Biochemist: The target's chain ends in a proline, a rigid ring with nonpolar faces, and the starting nanobody is modelled against it and the nearby helices. The target is a carrier domain-containing protein from Streptomyces.

Target sequence: MTGSPATPDEDRLIEPLRAIWAEVLGRDVEPDDDFLDLGGGSLHAIRIVHRVEEEYATELSVRSVLETRTVVRMARHLARVLHTERP

Starting nanobody: EVQLVESGGGLVRAGGSLRLSCAASLRPEYFGKYQMGWFRQDPGKEREFVAAINMAVGITSYPDSVKGRFTISKDNARNAVYLQMNNLKPEDTAVYYCAVQLYDRELGRLVNYWGQGTQVTVSS

Modelled complex:
Amino acid sequence: MTGSPATPDEDRLIEPLRAIWAEVLGRDVEPDDDFLDLGGGSLHAIRIVHRVEEEYATELSVRSVLETRTVVRMARHLARVLHTERP
Amino acid sequence: EVQLVESGGGLVRAGGSLRLSCAASLRPEYFGKYQMGWFRQDPGKEREFVAAINMAVGITSYPDSVKGRFTISKDNARNAVYLQMNNLKPEDTAVYYCAVQLYDRELGRLVNYWGQGTQVTVSS
């Protein structure tokens, strides 16, 4: 649900994730843009996940990208993953 | 190949403080693209998670047993992390292991590396 302010951890992830999305999709991306409206498909989602896993040393499912739909929501999800992850 | 060097362990009275350090030797392609953390192990028990920090974004994680008493921090220039341990209790006595987790580009998966450990002993 919307309405909750982003945490400092979430805020730090928004711009890097936006940049990854923009690079993979080959177009400008705003943090609240819908992945599907941007023309995103499963191959784009796979590439985004791969880039994120390498950059942040973590595991994400391709499904999580599709379900979050926006950079803002993906940042929230990634922050939760990183906060609870134990190497 | 990643190599880890821990230091800073020792003997301290309950209520005291210690600061552990760990430096990683790793290839430049992994700089800033890994997690580092600390685990501890009592003789005869499983390793217990103590603290972790993501070197790319600085997000930290702690179990309830140390939250508020232990703080992990990073120095990306040295590929190092530090564990500040305050208000130490006898229950914190253990061998403390530094760990690195990174995405191995050749293997296409996460891999873990461990240090040799440093002893922390907290006396009553």

Structural biologist: All structures and outcomes here are computed, with effects judged by comparing predicted interfaces, so nothing is measured. Numbering is sequential along each chain rather than by an antibody scheme.

Biochemist: If I drop K33S/Q35Y from the panel, do I miss a better binder?

Structural biologist: No, predicted binding falls far below the starting design's. In the start, CDR1's K33 forms a salt bridge with target E55, while binder Q35 hydrogen-bonds to target E85 and the backbone of target A57. The mutant has no reliable pose. Losing the charge or fitting in a bulky ring could each be responsible.

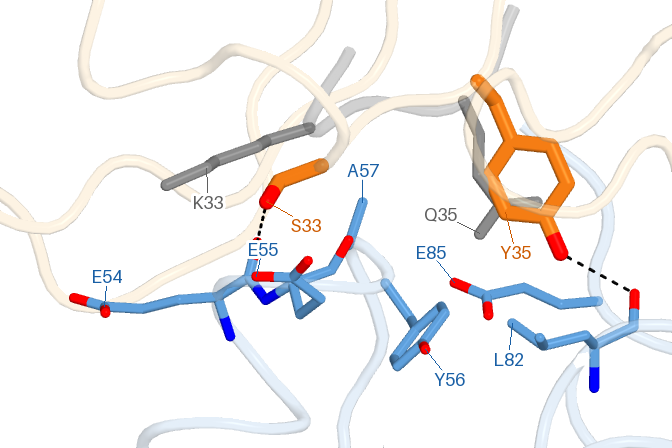
Q35Y and K33S near target E55, A57 and E85, with old side chains gray, new ones orange and target residues blue. The close-ups each come from a single predicted structure, whose polar contacts are dashed; the text counts only contacts that most of the models share.

Biochemist: Does K33H/L110Q raise, lower or preserve binding?

Structural biologist: It lowers predicted binding sharply, and the model cannot place the nanobody with confidence. Mostly uncharged histidine is probably a poor partner for target E55. Glutamine also makes CDR3 more polar where leucine rests on target A57, T58 and E59. I can't separate the effects.

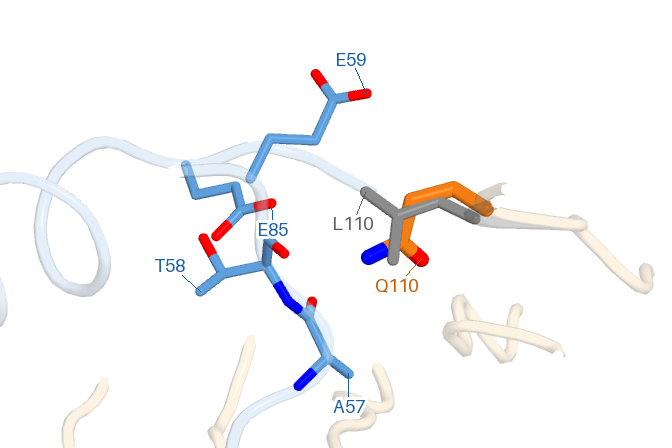
L110Q, laid onto the earlier pose, near target A57, T58 and E59.

Biochemist: Is K33H/A56G an improvement or a regression?

Structural biologist: A large predicted regression, with no trustworthy pose. Besides changing the lysine, it removes the CDR2 methyl group lying against target Y56 and may loosen that loop. Every mutant so far loses binder K33, which is suggestive, but none changes it alone.

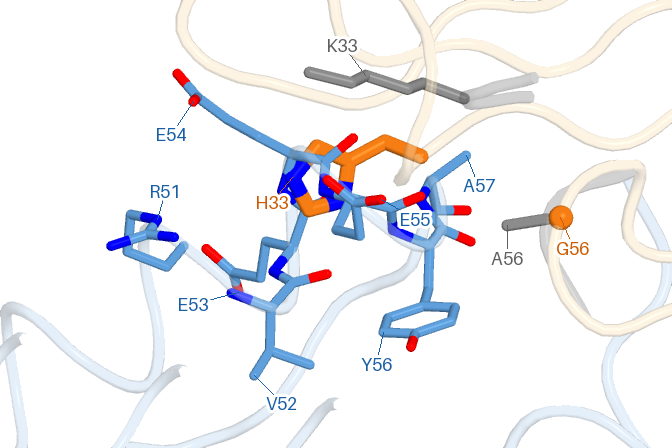
K33H and A56G, laid onto the earlier pose, near target E54, E55 and Y56.

Biochemist: Does K33R leave binding intact?

Structural biologist: Yes, predicted binding is essentially untouched. Arginine keeps the salt bridge to target E55, though not lysine's packing against it. Either long, positive side chain seems to serve. The starting design remains the current lead.

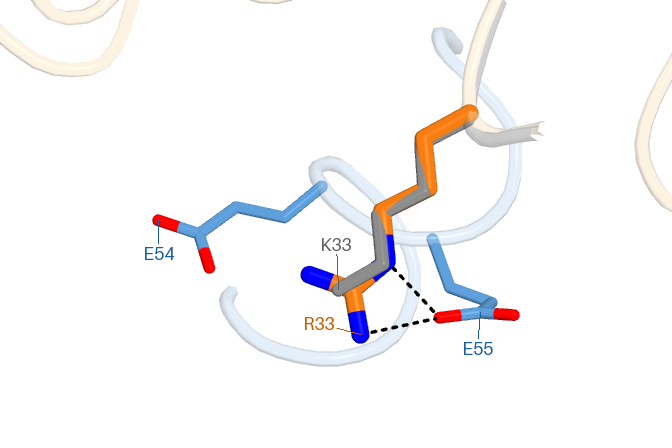
K33R beside target E54 and E55.

Biochemist: Would leaving out A56K cost me a better binder?

Structural biologist: No, it is predicted to bind far worse, and no dependable pose emerges. The binder's alanine sits against target Y56, and I infer that this spot tolerates a long, charged side chain poorly.

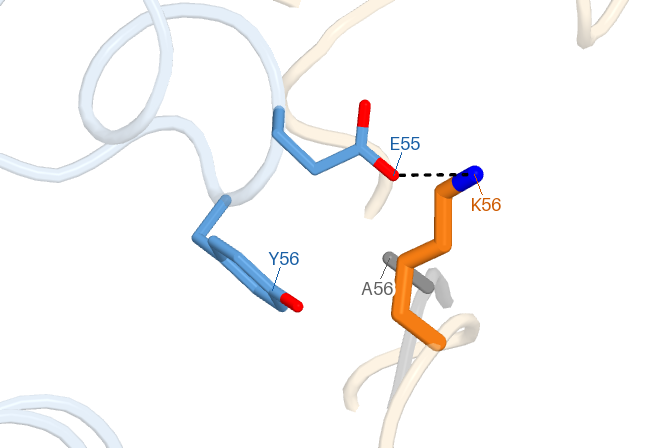
A56K near target E55 and Y56.

Biochemist: Which way does Y34V/I59L move binding, if at all?

Structural biologist: Down, in the prediction. Binder position 34 only grazes target A57 with either residue. CDR2's I59 nestles against target D9, A79, L82 and H83, whereas leucine keeps just D9 and L82, so isoleucine's branching may fit better. Binder Y103 gains a hydrogen bond to target E53, but binder Q35 loses its bond to target A57, and binder N54 its packing on target L82. Either mutation could contribute.

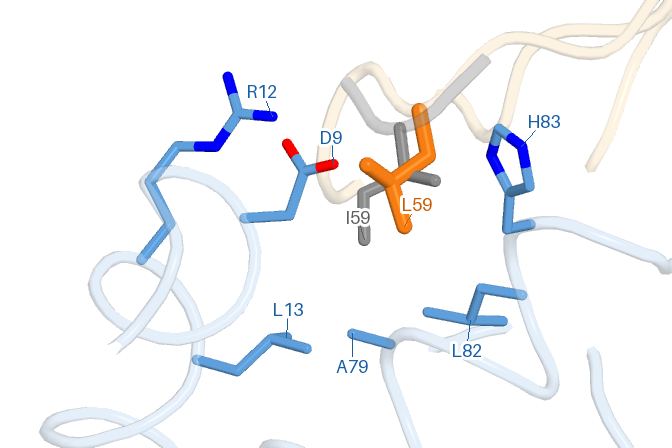
I59L among target D9, A79, L82 and H83.

Biochemist: Is A56I/I59L/L110M a step forward or back?

Structural biologist: A long step back computationally, with no credible pose. All three positions stay hydrophobic but change shape, against target Y56, the target helix bearing L82, and the target loop around T58. Hydrophobicity alone seems insufficient, though I can't single out a culprit.

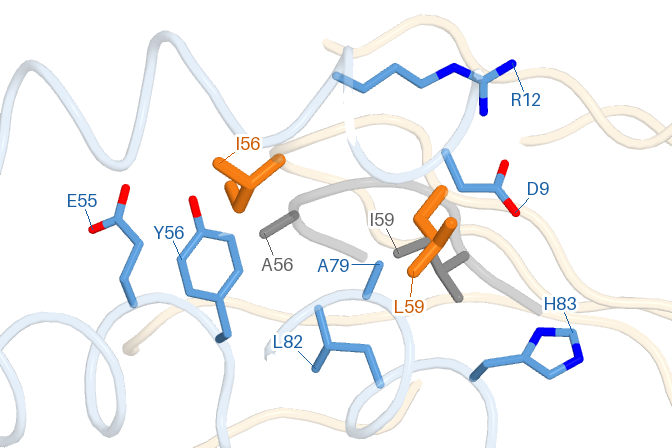
I59L and A56I near target D9, Y56, L82 and H83.

Biochemist: Does binding hold up with Q35I/Q101R/L102I?

Structural biologist: Yes, and it is predicted to improve, making this the current lead. Binder I35 trades glutamine's hydrogen bonds for packing on target A57, E85 and P87. In CDR3, R101 keeps glutamine's contact with target P87 and adds a salt bridge to target E85 and a hydrogen bond to the target's R86 backbone. Binder position 102 still only brushes target A57. Arginine plausibly takes over the polar work while isoleucine fills space, but the gain belongs to the set.

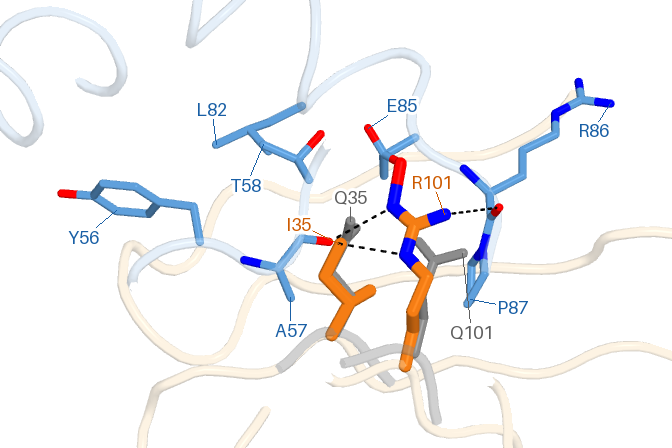
Q35I and Q101R near target A57, E85, R86 and P87.

Biochemist: Suppose I skip N54D. Am I passing over a better binder?

Structural biologist: No, predicted binding drops far below the current lead's, and the pose becomes uncertain. CDR2's N54 hydrogen-bonds to the target's Y56 backbone and touches target L82. Aspartate is similar in shape, but its side chain cannot donate a hydrogen bond and brings negative charge to an acidic site. Either could explain the loss.

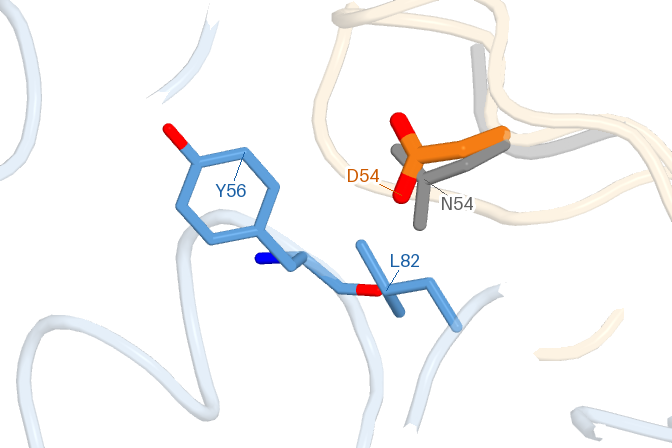
N54D, laid onto the earlier pose, near target Y56 and L82.

Biochemist: Does N54L/T60Y/R105A strengthen, weaken or preserve binding?

Structural biologist: It greatly weakens modelled binding. Binder L54 packs on target Y56 and L82 without asparagine's hydrogen bond. Binder T60's backbone bond to target H83 disappears, as does the salt bridge from CDR3's R105 to target E54. Binder I35 also slips off target E85 and P87. New contacts with target R12, L13 and E53 apparently don't compensate, and the blame can't be divided.

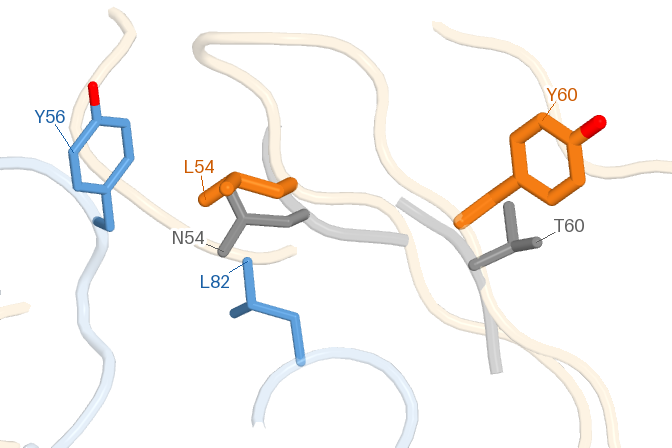
N54L and T60Y, with target Y56 and L82.

Biochemist: Is F31R better or worse than the current lead?

Structural biologist: Neither; it is predicted to perform on par and isn't adopted. Neither residue at this CDR1 position makes lasting contact with the target. Binder S61 gains a hydrogen bond to the target's E85 backbone, while binder R101 loses its bond to target R86.

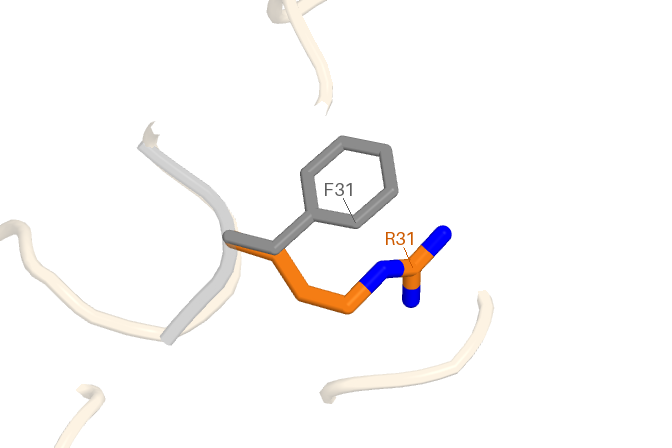
F31R, with no target residue close enough to be drawn.

Biochemist: Does K33N leave binding intact?

Structural biologist: No, it impairs predicted binding. Asparagine still touches target E55 and makes a backbone-to-backbone hydrogen bond with target E54, and binder A99 gains contact with target P87. But the salt bridge is gone. Since arginine is tolerated here, positive charge with enough reach looks like the useful feature.

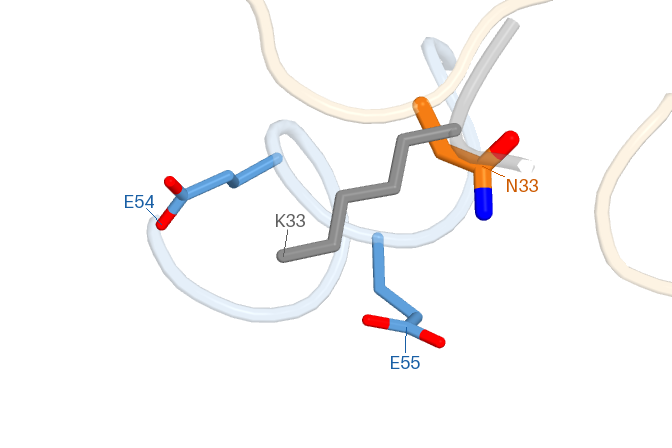
K33N beside target E54 and E55.

Biochemist: If I cut Y30D/N112D, do I lose a better binder?

Structural biologist: No, it is expected to bind much worse. CDR1 position 30 has no stable target contact either way. CDR3's D112 sits closer to target P87 than asparagine does, and binder A99 replaces binder A52 against that proline, while binder I59 loses target A79. These shifts hardly explain so large a drop. Extra negative charge facing an acidic target may matter.

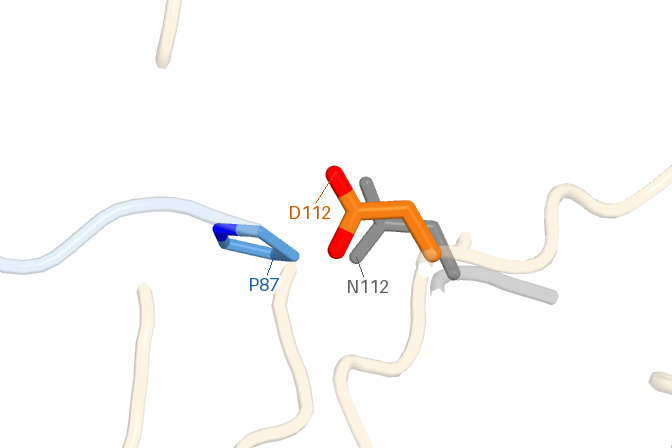
N112D beside target P87.

Biochemist: Does reverting with R101Q raise, lower or preserve binding?

Structural biologist: It lowers predicted binding steeply, leaving no convincing pose. This isolates the arginine, with its salt bridge to target E85 and its bond to the target's R86 backbone. Glutamine serves here in the starting design, but there binder Q35 hydrogen-bonds to target E85. With isoleucine at binder position 35, the interface seems to depend on arginine.

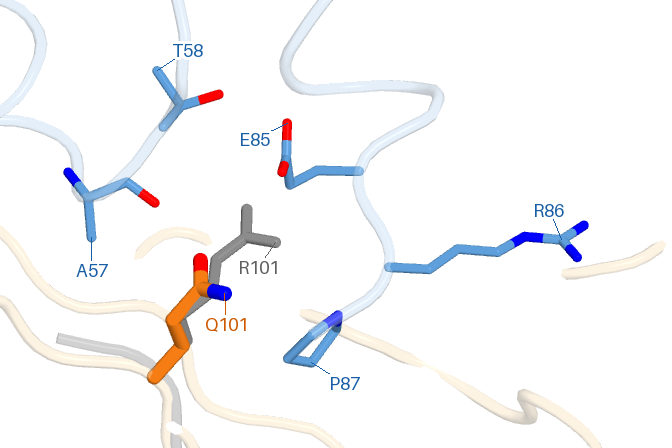
R101Q, laid onto the earlier pose, near target E85, R86 and P87.

Biochemist: Is S61D/R101N an improvement or a regression?

Structural biologist: A severe predicted regression, and the model settles on no pose. Asparagine lacks arginine's reach and charge toward target E85, which may be explanation enough. Aspartate also replaces the CDR2 serine that hydrogen-bonds to the target's H83 backbone, but its own effect is hidden.

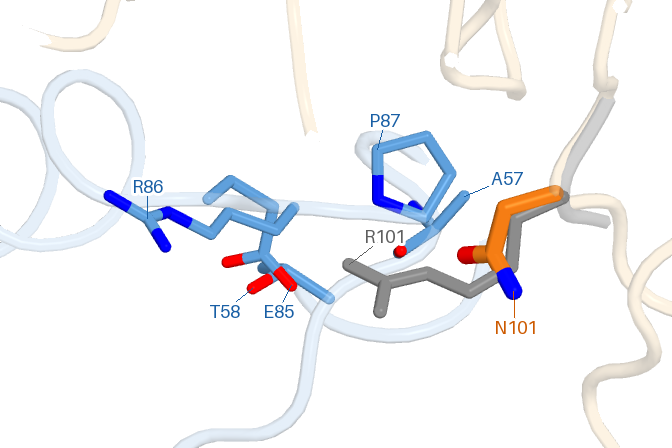
R101N, laid onto the earlier pose, near target E85, R86 and P87.

Biochemist: Is binding maintained with F31R/Y34A?

Structural biologist: Yes, and the prediction improves, so this becomes the current lead. Binder R31 makes no lasting target contact, and binder A34, like the tyrosine, only skims target A57. Binder A99 takes over from binder A52 against target P87. F31R alone is neutral, which points to Y34A, at least alongside R31. The contacts don't explain why.

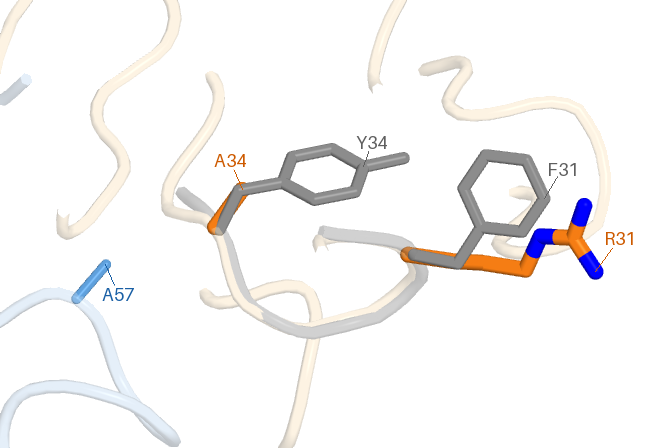
Y34A and F31R, with target A57.

Biochemist: Would omitting A52R/S61Y mean missing a better binder?

Structural biologist: No, predicted binding declines. In CDR2, R52 reaches farther than alanine and hydrogen-bonds to the backbone of target L82 and E85. However, binder Y61 lacks serine's bond to target H83, binder I35 loses target E85 and P87, and framework F49 loses target R86. The added bulk may push the target's tail away.

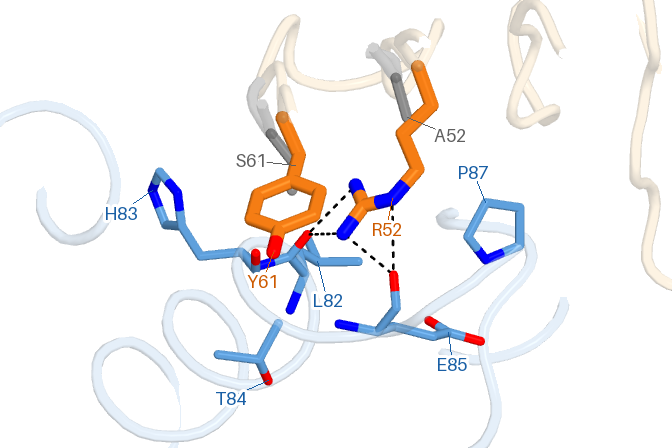
A52R and S61Y near target L82, H83, E85 and P87.

Biochemist: Does N112S raise, lower or preserve binding?

Structural biologist: It raises predicted binding and becomes the current lead. Serine, like asparagine, has only glancing contact with target P87, and binder N54 loses its packing on target L82. The contacts offer no explanation for the gain.

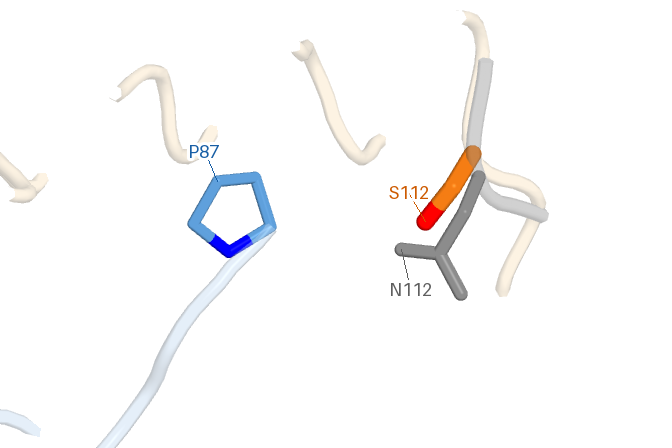
N112S near target P87.

Biochemist: Which design comes out best overall?

Structural biologist: That one, carrying F31R/Y34A/Q35I/Q101R/L102I/N112S. It is predicted to bind far better than the start, with a confidently modelled interface.

Final nanobody: EVQLVESGGGLVRAGGSLRLSCAASLRPEYRGKAIMGWFRQDPGKEREFVAAINMAVGITSYPDSVKGRFTISKDNARNAVYLQMNNLKPEDTAVYYCAVRIYDRELGRLVSYWGQGTQVTVSS

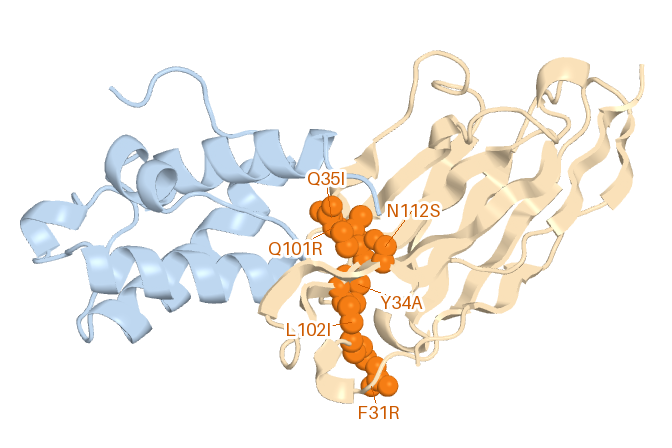
The final complex, with the target pale blue, the binder pale orange and side chains that differ from the start as orange spheres.

Biochemist: What does this target want from a binder?

Structural biologist: The predictions favor long, positive side chains facing its glutamates: lysine or arginine at binder position 33 for target E55, and arginine at 101 for target E85. Binder I35, F39 and A99 join that arginine around target P87, with binder F49 against target R86.

In CDR2, they favor keeping N54 to hydrogen-bond with the target's Y56 backbone and a small A56 against that tyrosine. Binder V57 and I59 pack on the target helices, while binder T60 and S61 bond to target H83. In CDR3, Y103 covers target E53 and E54, and L110 covers target A57 through E59, though neither is tested alone. Binder A34 and S112 are favored for unclear reasons.

The predictions disfavor losing the positive charge at binder position 33 or 101, aspartate at 54 and lysine at 56. Less certainly, since the mutations come in combination, they disfavor added negative charge elsewhere and bulk at binder positions 52 and 61.